A nanobody against SH3 domain-binding glutamic acid-rich-like protein 1

The target was this protein from Percomorphaceae, or possibly one domain of it: MVIKVYIASSSGSTSIKKQQQDVMGFLAANKIEFEECDIAANEANRKWMRENVPEESRPATGNPLPPQIFNESKYCGEAEALAKKEQQ

The starting binder was a 118-residue nanobody: QVKLEESGGGLVQAGGSLRLSCAASGSTSLIYSMGWFRQAPGKEREFVADINFISGRTYYADSVKGRFTIYRDNYKNTVYLQMNSLKPEDTAVYYCNAKSFAERGAYWGQGTQVTVSS

The site combined a helical stretch of the target, including Asp22, Val23, Phe26 and Leu27, with a strand bearing Ile69 and Asn71 and a loop leading through Cys76 to Ala79 and Glu80. The nanobody reached it with all three binding loops, CDR1 to CDR3. Residues are numbered sequentially, not by an antibody scheme. All complexes were modeled, and every binding outcome is a prediction drawn from them, not a measurement.

The first mutant combined L30S, F53E, S55A and F101R. Leu30 had rested on the target's Met1 and Ile32, Phe53 on its Phe26, and Ser55 had hydrogen-bonded to its Glu80. Phe101 had lain among target Phe26, Leu27, Ile69 and Cys76, with a backbone hydrogen bond to Asn71. Computed binding went down, and no reliable pose emerged. Making three hydrophobic contacts polar or charged probably hurt, though no single change could be blamed.

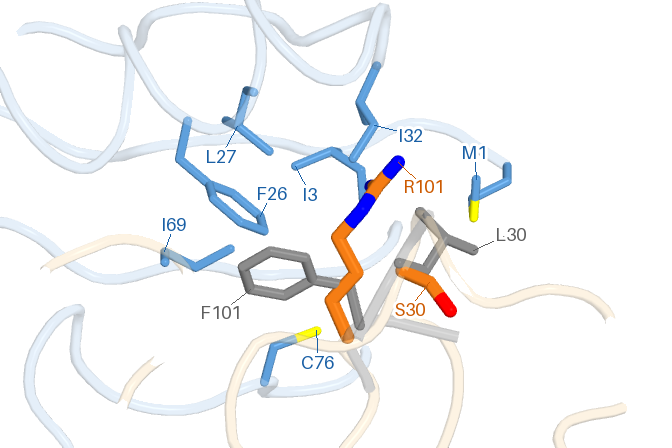
F101R and L30S overlaid on the earlier pose near target Met1, Phe26 and Ile69, with old side chains gray, new ones orange and target residues blue. The close-ups each come from a single predicted structure, whose polar contacts are dashed; the text follows the consensus of the predictions, so the two can differ.

Next came S29R, Y59S, F101Y and A102P. Besides the hydrophobic contacts of Phe101, these involved Tyr59's hydrogen bond to target Glu80, Ser29's faint contact with target Phe26, Asn30 and Ile32, and Ala102's with target Asn71. The mutant was predicted to bind worse. Its placement was uncertain, but a buried hydroxyl or a proline-constrained CDR3 could have contributed.

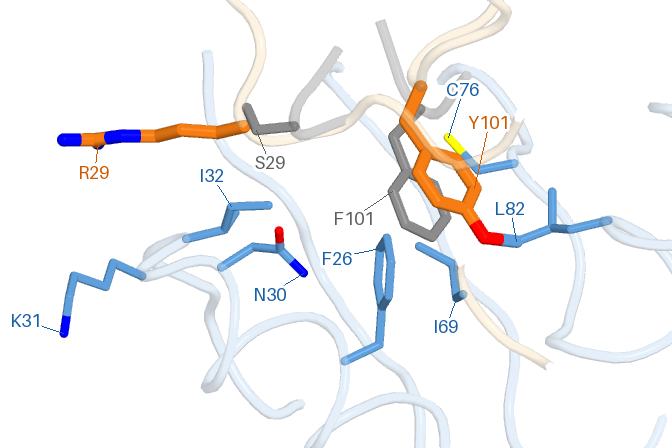
F101Y and S29R beside target Phe26, Asn30, Ile32 and Cys76.

I54L changed only a CDR2 residue that had nestled against target Asp22, Val23, Phe26 and Ala79. Computed binding fell, leaving no dependable pose. Leucine is similar in size and hydrophobicity but branches farther from the backbone, so shape appeared to matter here.

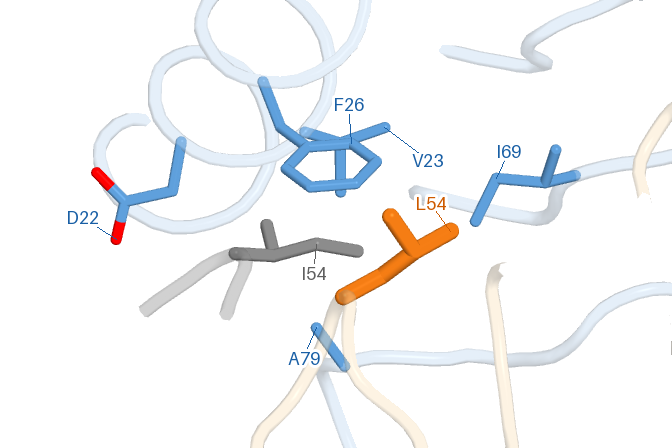
I54L with target Asp22, Val23, Phe26 and Ala79.

S29F, I54Y, F101V and R104W together altered the closely packed Ile54 and Phe101, the peripheral Ser29, and Arg104, which had no lasting target contact. The prediction was for worse binding, with the complex unresolved. Tyrosine may have been too bulky for position 54, but its effect was not isolated.

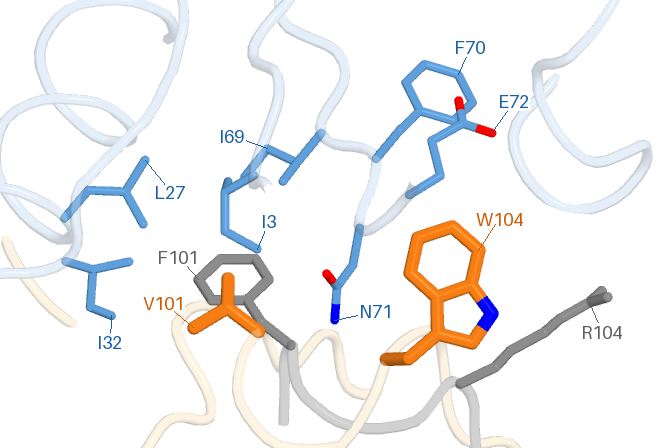
F101V and R104W near target Leu27, Ile69 and Asn71.

F53W, S55G, R57V and Y59L all fell in CDR2. Phe53 had touched target Phe26, while Ser55 and Tyr59 had hydrogen-bonded to target Glu80 and Arg57 had grazed it. Computed binding dropped below that of the starting design. With no trustworthy pose, the contacts could not say why.

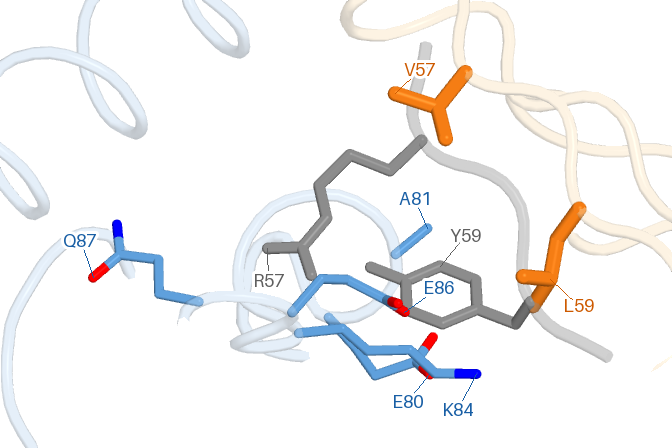
Y59L and R57V near target Glu80, Ala81 and Lys84.

Another mutant joined N52D, I54L, S55D and F101L. Asn52 had hydrogen-bonded to the backbone of target Ala79 and Ser55 to target Glu80, while Ile54 and Phe101 both met target Phe26. It was predicted to bind worse and could not be placed with confidence. I54L had already been unfavorable alone, and new acids near target Glu80 may have added repulsion.

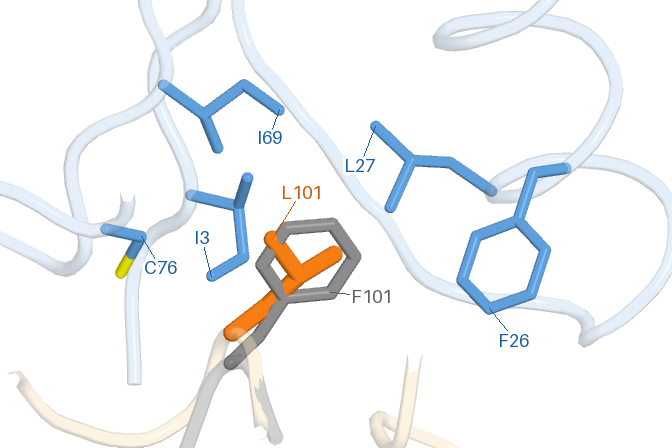
F101L among target Ile3, Phe26, Leu27, Ile69 and Cys76.

G56R put a long, charged side chain on a CDR2 glycine that had no persistent contact with the target. Computed binding stayed about the same, and the change was not kept. The arginine found no partner either, which probably explains the indifference.

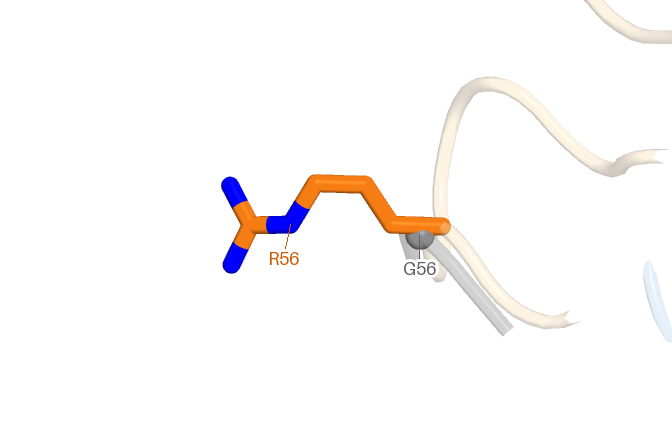
G56R, with no target residue near enough to be drawn.

R57S shortened the neighboring arginine, which had only brushed target Glu80. This mutant was predicted to bind about as well as the start, which remained the best design so far. Ser57 made no steady contact, and a new one between binder Arg104 and target Pro54 brought no evident benefit.

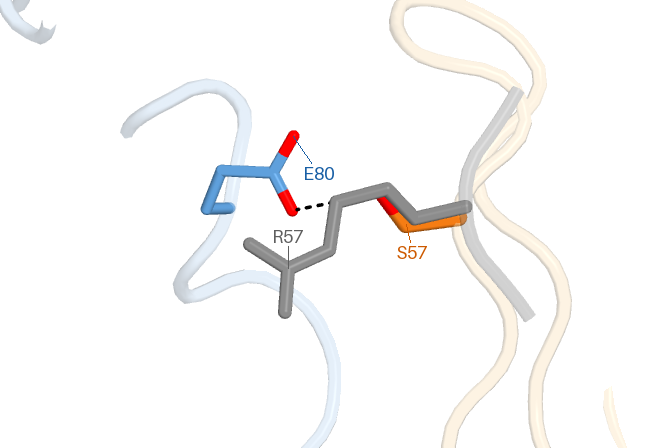
R57S beside target Glu80.

F101R was then made alone, replacing the ring that lay against target Phe26, Leu27, Ile69 and Cys76. Computed binding declined, and the pose became uncertain. A charge was probably costly to bury in this nonpolar patch.

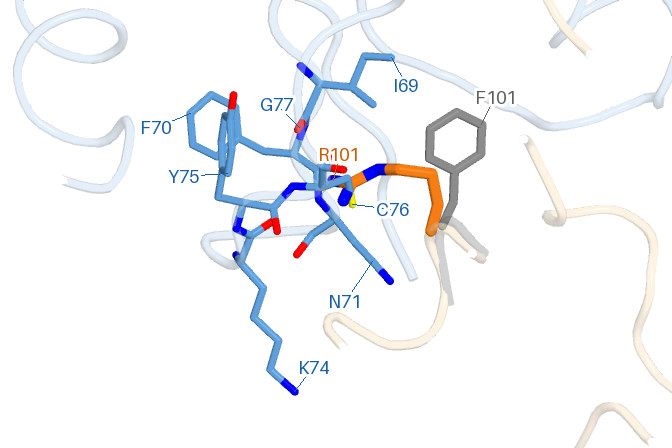
F101R overlaid on the earlier pose near target Ile69, Asn71 and Cys76.

S55Y exchanged the serine that hydrogen-bonded to target Glu80 for an aromatic residue. The mutant was predicted to bind better and became the best design so far. Tyr55 lay along target Gln19, Asp22 and Val23, suggesting that covering this helix was worth more than the lost bond. Binder Tyr32, Phe47 and Phe101 gained contacts with target Cys76, Ala83 and Ile32, respectively, while Ile54 lost its contact with target Asp22.

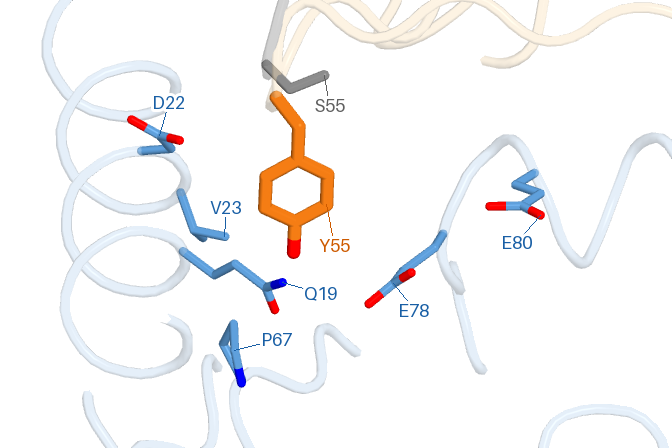
S55Y with target Gln19, Asp22, Val23 and Glu80.

On that background, I54K replaced the isoleucine resting on target Val23 and Phe26. Computed binding went down sharply, and no credible pose remained. Although target Asp22 was nearby, the position seemed to need a hydrophobic side chain of particular shape, consistent with the leucine result.

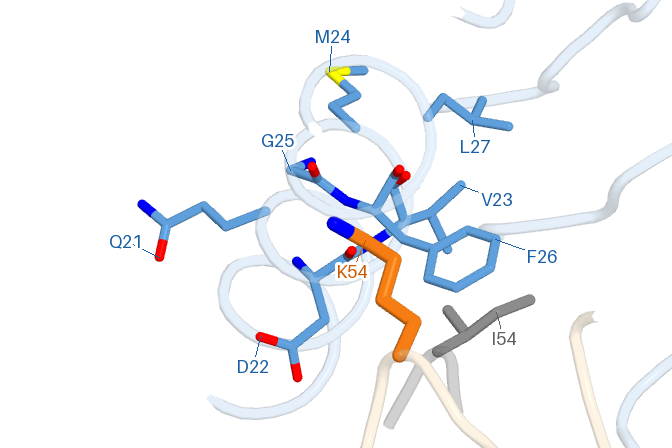
I54K overlaid on the earlier pose by target Asp22, Val23 and Phe26.

R57Q removed the charge from an arginine that now just reached target Gln19. Computed binding was essentially unchanged, so Arg57 stayed. Gln57 held no lasting contact, while binder Lys99 gained one with target Glu78. Position 57 apparently contributed little at this stage.

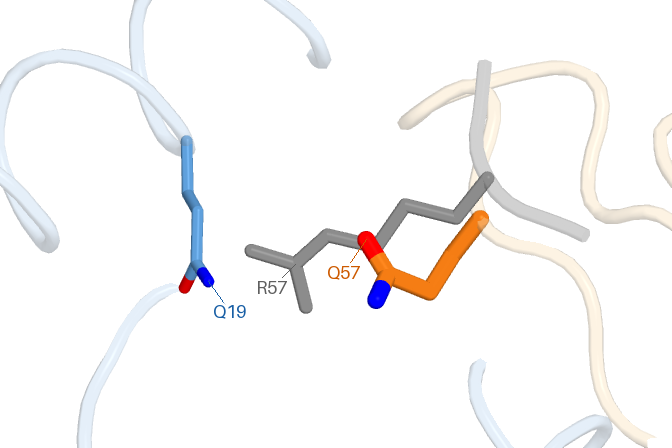
R57Q beside target Gln19.

Y59I replaced a tyrosine that by now leaned against target Glu80. Computed binding went up greatly, and the change joined S55Y in the best design so far. Ile59 only skimmed target Glu78 and Glu80, but binder Arg57 formed a salt bridge with that Glu78, and Ile54 regained target Asp22. The benefit may have been indirect, with isoleucine letting CDR2 settle more favorably. Serine and leucine had been tried here only among other changes and without Tyr55, so they were not comparable.

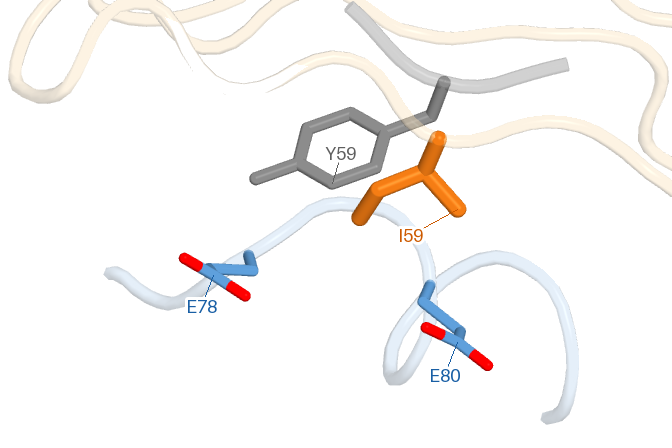
Y59I next to target Glu78 and Glu80.

L30Y, F101L, R104P and A106S were then made together. Leu30 had touched target Ile32, and Phe101 had contacted target Ile3, Phe26, Leu27, Ile32, Ile69 and Cys76. Arg104 had grazed target Lys74, and Ala106 had no stable partner. The mutant was predicted to bind better, and all four changes were carried forward. Tyr30 covered target Met1 and Ile32, while Leu101 kept only target Cys76 and the backbone bond to Asn71. Binder Glu103 traded a backbone hydrogen bond to target Lys74 for a salt bridge, and Phe53 left target Phe26. The broader CDR1 contact and new charge pair may have helped, but this mutant alone could not apportion credit.

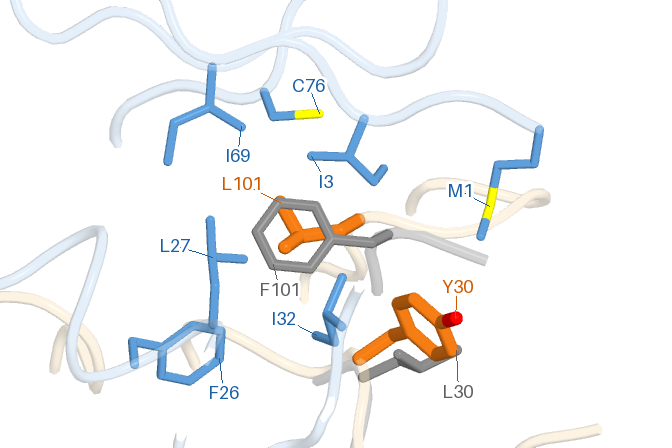
F101L and L30Y near target Met1, Phe26, Ile32 and Cys76.

L101W enlarged the leucine that touched target Cys76 and bonded through its backbone to Asn71. Far worse binding was predicted. Trp101 kept those contacts and added target Ile3, Phe26, Leu27 and Ile69, but the pose shifted. Despite some gains elsewhere, binder Tyr32 lost target Cys76 and its hydrogen bond to the Gly77 backbone, and Glu103 lost its salt bridge. The large ring probably fitted only by displacing the rest of the interface.

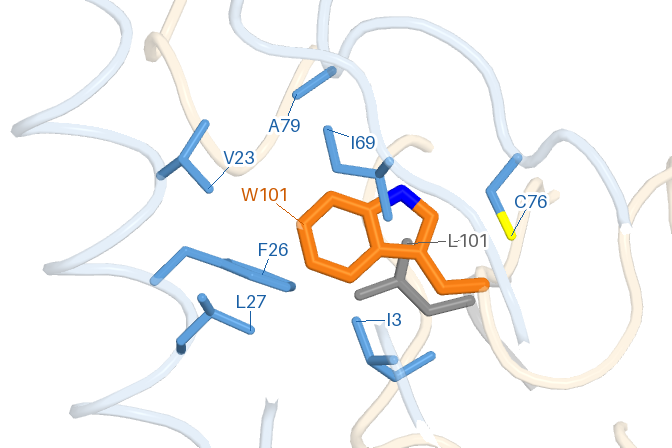
L101W among target Ile3, Phe26, Leu27, Ile69 and Cys76.

L101F restored the original residue in place of that same leucine beside target Cys76 and Asn71. Computed binding went down, even though Phe101 recovered target Phe26, Leu27, Ile32 and Ile69, and binder Phe53 returned to target Phe26. This isolated a preference for leucine in this background, one the contacts did not explain.

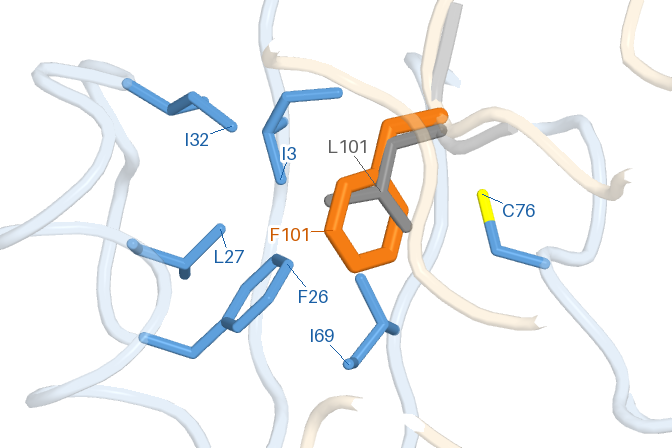
L101F among target Phe26, Leu27, Ile32, Ile69 and Cys76.

The best design overall carried L30Y, S55Y, Y59I, F101L, R104P and A106S. It was predicted to bind far better than the start, with a confidently modeled interface.

Its sequence was: QVKLEESGGGLVQAGGSLRLSCAASGSTSYIYSMGWFRQAPGKEREFVADINFIYGRTIYADSVKGRFTIYRDNYKNTVYLQMNSLKPEDTAVYYCNAKSLAEPGSYWGQGTQVTVSS

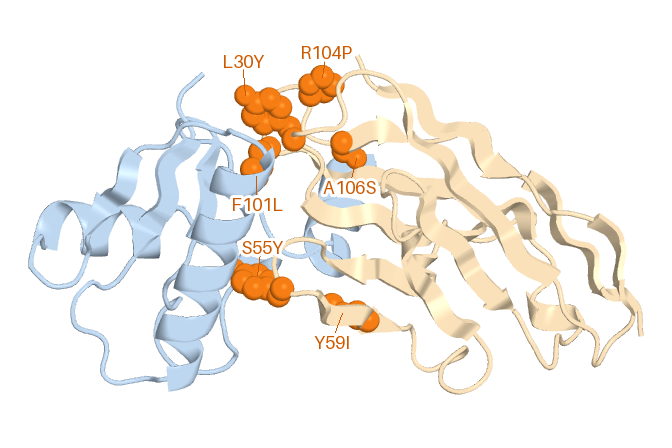
The whole final complex, with the target pale blue, the binder pale orange and side chains that differ from the start as orange spheres.

The predictions favored a binder that covered the target helix from Gln19 to Phe26 with isoleucine at 54 and tyrosine at 55. They preferred isoleucine to tyrosine at 59 and, in the final background, leucine to an aromatic ring at 101, with its backbone bonded to target Asn71. Binder Tyr32 lay against target Phe26, Cys76 and Gly77, and Tyr30 against target Met1 and Ile32. Salt bridges joined binder Arg57 to target Glu78 and binder Glu103 to target Lys74, although the separate worth of these bridges and of Tyr30 and Tyr32 was untested. The predictions argued against leucine or lysine at 54, against arginine or tryptophan at 101, and against assuming that a side chain touching more of the target makes a better design.